A binding site made of helices and a loose chain end poses a chemical problem: greasy side chains need cover from water, while the charges and exposed backbone beside them need polar partners. Here the site belongs to a DUF5133 domain-containing protein from Streptomycetaceae, and the binder is an antibody Fv. Every structure and every verdict on binding below is computed, not measured.

Target sequence: MLMAHPAVLKDLVEQYEALRSVHAEASTPEARRRMDDIASTLCVTTGTRDIEAALAAARSRVVEARPAPLLPS

Starting design: VH: EVQLVESGGGLVQPGGSLRLSCAASGFTFSDYWMTWVRQAPGKGLEWIGYINGRVGLTYYASWAKSRSTISRDTSKNTVYLQMGSLRAEDMAVYYCARASEYRGFGMDAWGQGTTVTVSS VL: AIRMTQSPSSFSASTGDRVTITCQASESSSDYLSWYQQKPGKAPKLLIYYVDNLESGVPSRFSGSGSGTDFTLTISSLQPEDFATYYCAQLGSNDSVEPVFGGGTKVEIK

Co-folded model of the target and the binder:
Amino acid sequence: MLMAHPAVLKDLVEQYEALRSVHAEASTPEARRRMDDIASTLCVTTGTRDIEAALAAARSRVVEARPAPLLPS
Amino acid sequence: EVQLVESGGGLVQPGGSLRLSCAASGFTFSDYWMTWVRQAPGKGLEWIGYINGRVGLTYYASWAKSRSTISRDTSKNTVYLQMGSLRAEDMAVYYCARASEYRGFGMDAWGQGTTVTVSS
Amino acid sequence: AIRMTQSPSSFSASTGDRVTITCQASESSSDYLSWYQQKPGKAPKLLIYYVDNLESGVPSRFSGSGSGTDFTLTISSLQPEDFATYYCAQLGSNDSVEPVFGGGTKVEIK
């Protein structure tokens, strides 16, 4: 079966990274909860156990989903 | 038992707005996408948008983006559709449905729908 | 935007007939294609997802096939409860989650 949709993975990664920047500067319970929810979702949809692996898998999935160049005949 | 119950339909005037609710039960709301689909009388199905249960990420049909908002309240397992600037072509049955990424966004559970009528 | 052309738009058939319904995409697209059944006054019901995967509880007389631009729903032996309208839906590409429905195929009793 196909993994999570690349467009969804891209948007989740972008939201996670934006929140990680905000969390590092000014931590709030709401921001932490949202970060945890996105991280959990990324782990589930990429089949990984931690956020670093999830980000790597998600980025790789997004790159692989780009249209392949036409091969010379 | 998976159940989806739409409400909030009724008669609206042109230029007005609608706010529909979809109460979900029988499954873990945060594990799914919820979606709104409408069907005008005698017409086919038309997708409006998705919302992710856990993070609230939304996607909209191009025609719906400028005048529609999909939101959710995870404490009530409820999804909402708000749409403004209503026209006659917005008259339809509005369905709430559950979608799964692992089924390619296949809509594997549907409510019975709520009817919106736009008067002249 | 991708267009889905579903054919035929309607037809009459008898119990026991083999029924074939097609959806053709205007562009080659993903295998995120699903089929739905709808009876009058009722919500649609998912039959098939990912082109050829039968949803739980759907009778085995239903099958899906296809790739690229051409997809088919087949009912091997039409039953009385199969008289309904059928819709396909497909995501347009790998960078879009927007499904596009076909126009529907009404299967009527002859």

Numbering runs sequentially along each chain, without an antibody numbering scheme. Binder residues are marked heavy or light, and all others are the target's. The starting design is the first running best. It has no reliable predicted pose, so its contacts are unknown.

Round 1 combines heavy Y59->H + light Y49->N, replacing tyrosines in CDR-H2 and the framework. True or false: this variant is predicted to bind less tightly than the running best.

Result: True, and the swaps are dropped. No dependable pose emerges. Both reduce aromatic surface, but neither can be blamed alone.

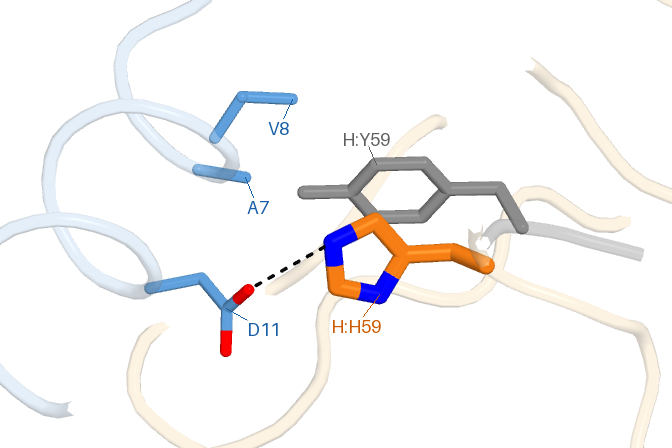
Heavy Y59->H is shown with target A7, V8 and D11, with the old side chain gray, the new one orange and target residues blue. Here and below, any dashes link polar atoms that lie close in one sampled model; the text goes by what most predictions agree on, which may be fewer bonds.

Round 2 tries heavy L57->M + light S96->G, in CDR-H2 and CDR-L3. Does the pair hurt predicted binding?

Result: Yes, it hurts, and the pose stays uncertain. Methionine is more flexible than leucine and glycine frees the backbone, so loops that are harder to order are one possible cause.

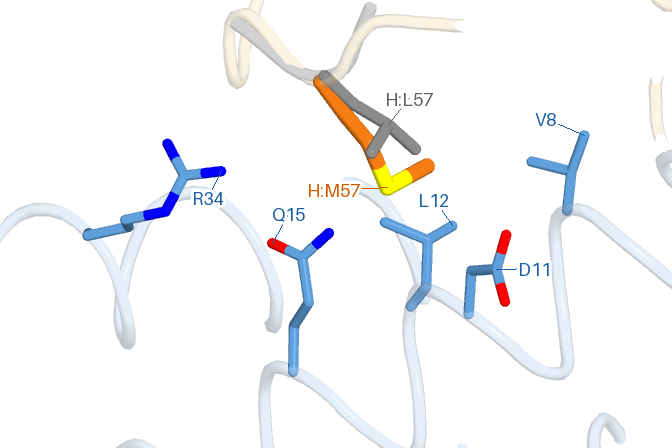
Heavy L57->M is shown with target V8, D11, L12, Q15 and R34.

Round 3 puts rings in place of small polar side chains in CDR-L3, with light S93->H + light D95->Y. Where is the variant predicted to land relative to the running best?

Result: Below it. The swaps add bulk and remove a negative charge, but no trustworthy contacts show which matters.

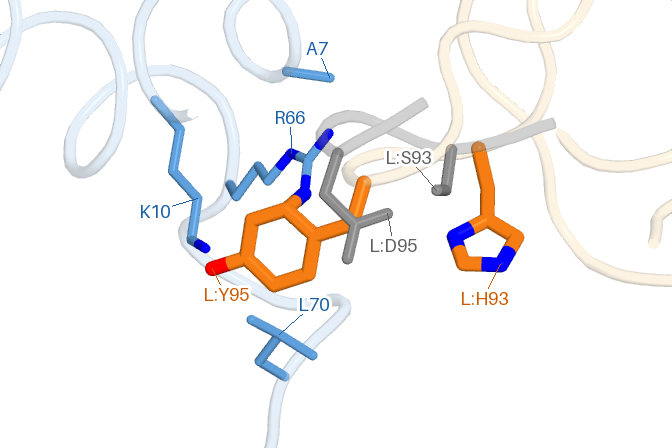
Light S93->H + light D95->Y are shown with target A7, K10, R66 and L70, the old binder laid onto the new pose.

Round 4 pairs heavy Y59->L with light Y32->W, the latter in CDR-L1. Does this give better predicted affinity than the running best has?

Result: No, poorer affinity, again without a settled pose. Each swap removes a tyrosine hydroxyl, which could cost hydrogen bonds, though the changed shapes could matter as much.

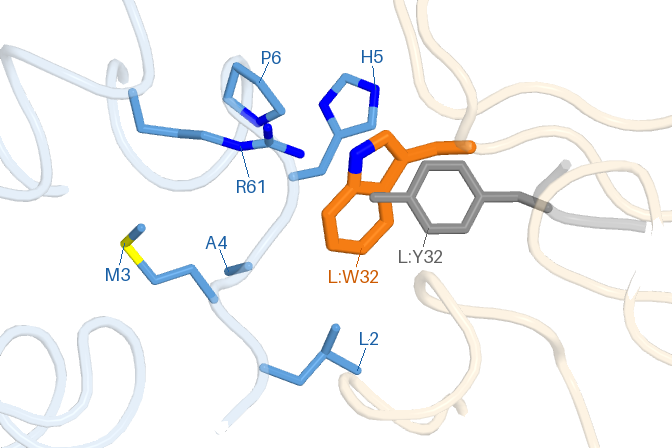
Light Y32->W is shown with target M3, A4, H5 and R61.

Round 5 removes an acidic side chain from CDR-H3 with heavy E101->G. True or false: the variant is expected to bind less tightly than the running best.

Result: True. The loss belongs to this swap alone. With the pose unresolved, it could reflect lost charge, lost packing or a floppier loop.

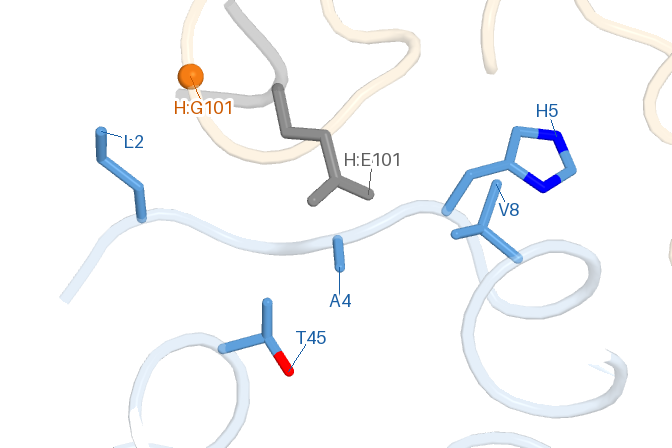
Heavy E101->G is shown with target A4, H5, V8 and T45.

Round 6 lengthens a greasy CDR-L3 side chain with light V97->L. Does it hurt modelled binding?

Result: No, binding is essentially unchanged, and valine stays. The position seems to tolerate an extra carbon, although the binder still has no firm placement.

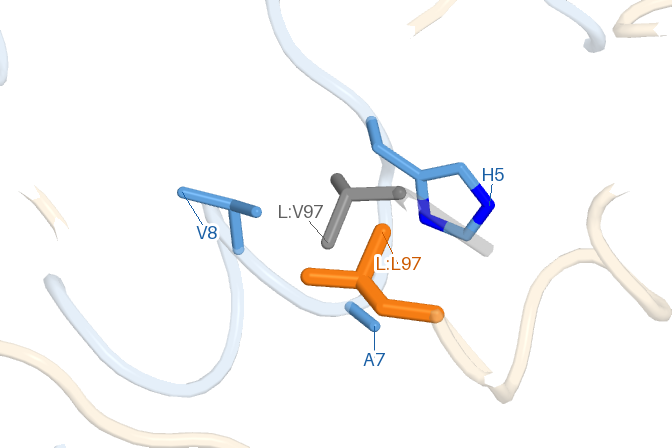
Light V97->L is shown with target H5, A7 and V8.

Round 7 makes an acidic position greasy and a greasy one polar, with heavy E101->M + light V97->T. Where does the prediction place it relative to the running best?

Result: Below it, with no reliable contacts to explain why. Glycine at heavy 101 also loses ground, which hints that glutamate is useful, but here the threonine may share the blame.

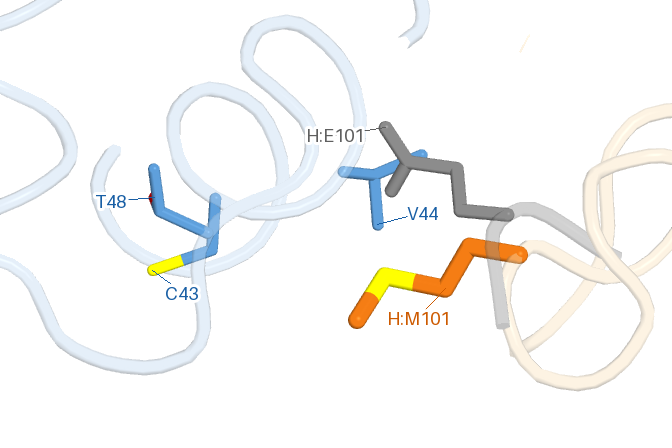
Heavy E101->M is shown with target C43, V44 and T48, the old binder laid onto the new pose.

Round 8 tests heavy R54->Y + light V97->Q, removing a positive charge from CDR-H2 and adding an amide to CDR-L3. Is the computed affinity better than that of the running best?

Result: No, it is poorer. The pose remains in doubt and the two effects cannot be separated, so the starting design stands.

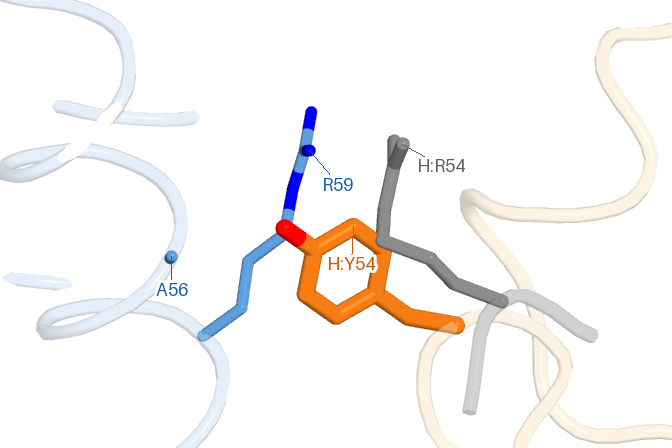
Heavy R54->Y is shown with target A56 and R59, the old binder laid onto the new pose.

Round 9 extends a CDR-H2 amide by one carbon with heavy N52->Q. True or false: the variant is predicted to bind less tightly than the running best.

Result: False; it is predicted to bind more tightly and becomes the running best. A credible pose now appears, in which the glutamine grazes target T41. Its longer reach may help seat the loop against that helix, though so faint a contact hardly explains the whole gain.

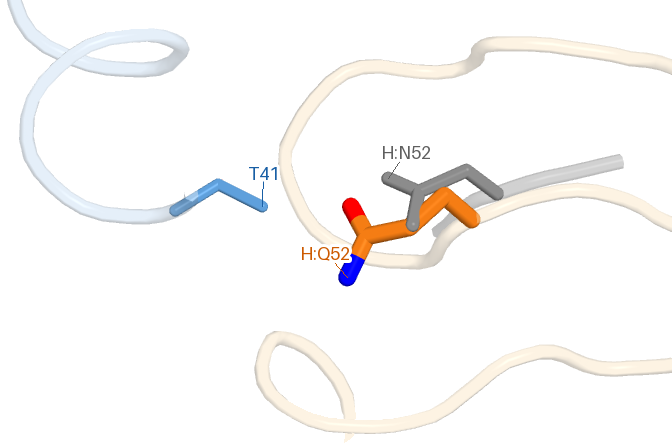
Heavy N52->Q is shown with target T41.

Round 10 makes heavy R54->Y + heavy G56->R in CDR-H2. Heavy R54 rests against target D37 and S40 and hydrogen bonds to T41, while heavy G56 brushes target R34. Do these swaps hurt predicted binding?

Result: Yes, and the pose becomes unreliable again. Tyrosine probably cannot reproduce the arginine's contacts beside an acidic residue, and the new arginine may be repelled by target R34. Either could account for the loss.

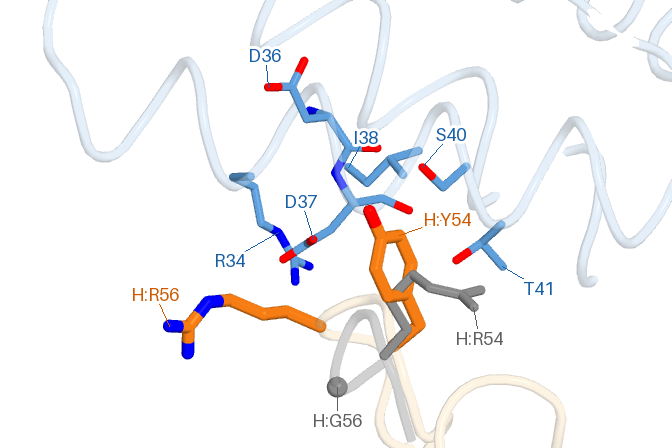
Heavy R54->Y + heavy G56->R are shown with target R34, D37, S40 and T41, the variant laid onto the earlier design's pose.

Round 11 combines heavy W33->Y + heavy R54->K. The CDR-H1 tryptophan covers target V8, and the arginine meets target D37, S40 and T41. Where is this variant expected to land relative to the running best?

Result: Far below it, with no dependable pose. Tyrosine offers less surface to cover a valine, and lysine keeps the charge without arginine's flat group of hydrogen bond donors. These conservative-looking swaps may weaken two anchors at once.

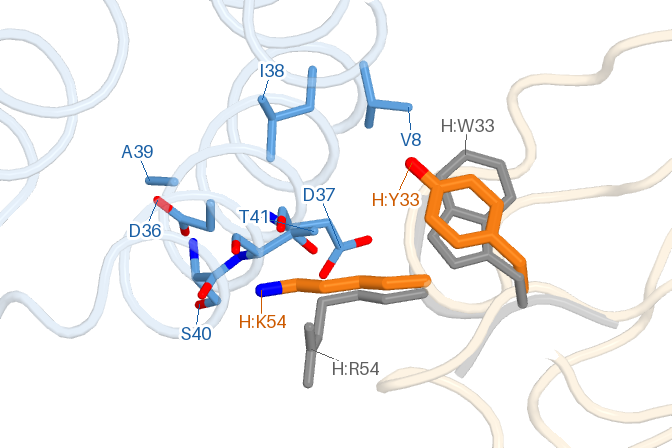
Heavy W33->Y + heavy R54->K are shown with target V8, D37, S40 and T41, the variant laid onto the earlier design's pose.

Round 12 tries heavy F105->L + light S96->T. The CDR-H3 phenylalanine lies against target H5 and V8, and the serine has a hydrogen bond to target H5 involving backbone. Does the pair give better predicted affinity than the running best has?

Result: Yes, better affinity, and both swaps are carried forward. The leucine only skims target V8, and the threonine skims H5 and A7. Elsewhere, heavy D31 now packs against target V44, heavy E101 meets T45, and light Y32 hydrogen bonds to the backbone of A4, while light Y50 loses its bond to the backbone of M3. The gain plausibly comes from neighbouring loops reseating, though neither swap can be credited alone.

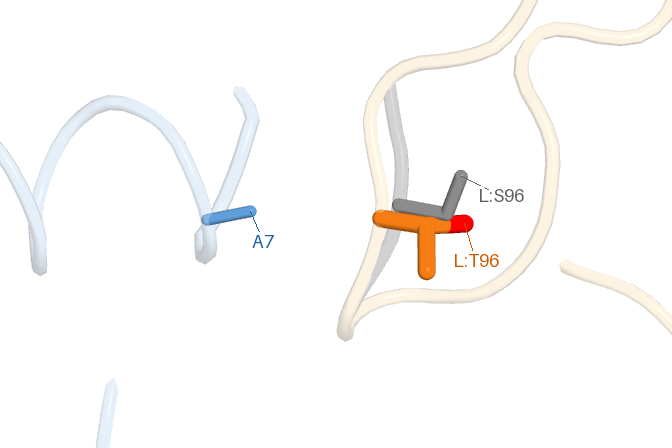
Light S96->T is shown with target A7.

Round 13 makes heavy D31->P + heavy Y59->H. The CDR-H1 aspartate touches target V44, and the tyrosine covers target V8 while hydrogen bonding to D11. True or false: the modelled binding is weaker than that of the running best.

Result: True, by a wide margin, and the pose is no longer credible. Histidine may be too short to serve both V8 and D11, and proline may distort its loop. Heavy Y59 is also replaced in rounds 1 and 4, both losses, but never on its own.

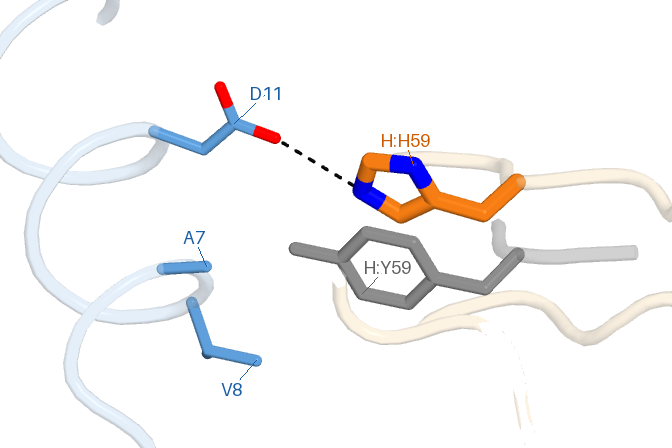
Heavy Y59->H is shown with target A7, V8 and D11.

Round 14 pairs heavy R54->K with light L91->H. The arginine engages target D37, S40 and T41, and the CDR-L3 leucine leans on target H5. Does this hurt computed binding?

Result: Yes, badly. The binder shifts, leaving the lysine in faint contact with target V44 and the histidine without a steady partner. Light D95 gains a salt bridge to target K10, but heavy D31, Q52 and V55 lose their contacts with target V44, T41 and R34, respectively. As in round 11, losing the arginine is a likely contributor, though a polar histidine replacing a packed leucine could also be responsible.

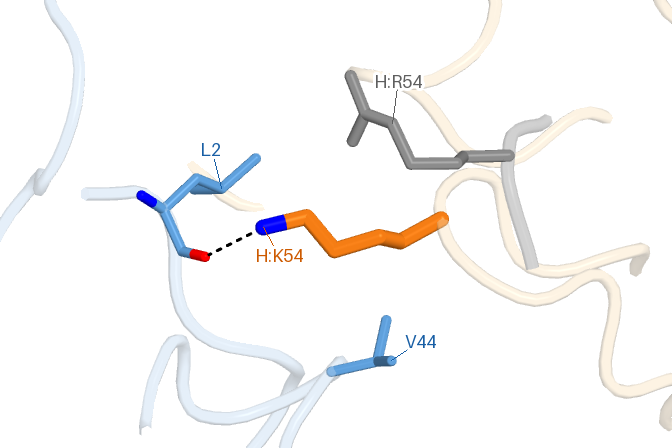
Heavy R54->K is shown with target L2 and V44, the old binder laid onto the new pose.

Round 15 tests heavy G53->A + heavy Y102->K. The CDR-H2 glycine has no lasting target contact, and the CDR-H3 tyrosine hydrogen bonds to the backbone of target V44. Where is the variant predicted to land relative to the running best?

Result: Above it, and both swaps are kept. The alanine also stays off the target, the lysine just reaches target M3, and light Y32 stops packing against target A4. These contacts do not explain the gain. Alanine may stiffen CDR-H2, but that is an untested inference.

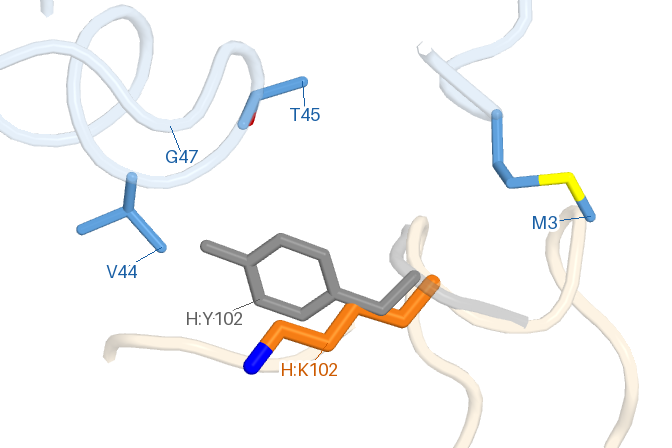
Heavy Y102->K is shown with target M3, V44, T45 and G47.

The overall best carries heavy N52->Q + heavy G53->A + heavy Y102->K + heavy F105->L + light S96->T. It is predicted to bind far better than the start, with a confidently modelled interface.

Final design: VH: EVQLVESGGGLVQPGGSLRLSCAASGFTFSDYWMTWVRQAPGKGLEWIGYIQARVGLTYYASWAKSRSTISRDTSKNTVYLQMGSLRAEDMAVYYCARASEKRGLGMDAWGQGTTVTVSS VL: AIRMTQSPSSFSASTGDRVTITCQASESSSDYLSWYQQKPGKAPKLLIYYVDNLESGVPSRFSGSGSGTDFTLTISSLQPEDFATYYCAQLGSNDTVEPVFGGGTKVEIK

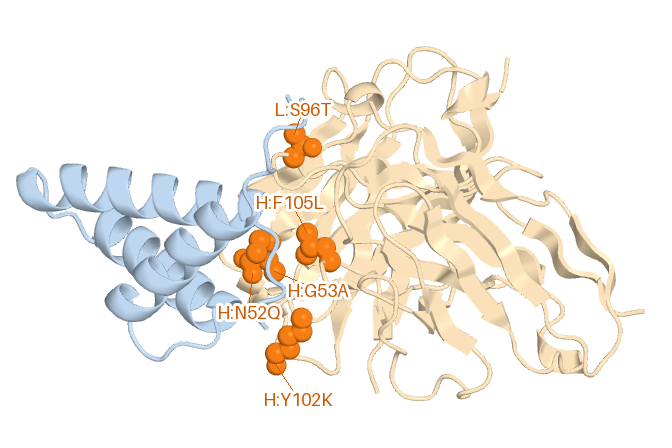
The whole final complex is shown with the target pale blue, the binder pale orange and side chains that differ from the start as orange spheres.

Along the target helix from R34 to T45, the predictions favor glutamine at heavy 52 against T41, and arginine at heavy 54 spanning D37, S40 and T41. Heavy D31 meets target V44, and heavy E101 meets A4 and T45. Greasy heavy V55 fits against target L12, I38 and T41, and has a hydrogen bond to R34 involving backbone.

On the target's first helix, the model favors nonpolar cover with a polar edge. Heavy W33 and Y59 cover V8, the tyrosine also bonding to D11, and heavy L57 lies against D11 and L12.

At the target's N-terminal end, the favored partners are aromatic rings and hydrogen bonding groups. Light Y32, Y49 and Y50 surround M3, with light Y32 bonding to the backbone of M3 and A4 and to R61. Light S93 and V97 meet target H5, and light N94 pairs backbones with target A7.

The predictions argue against glycine at heavy 101 and, less firmly because those swaps come in pairs, against replacing heavy R54, even with lysine, or the contacting aromatics. Extra positive charge near target R34 also looks unwise, since framework heavy R72 already sits close to it. Bulk is not always an advantage: the favored design has leucine at heavy 105 and lysine at heavy 102 where the start has rings.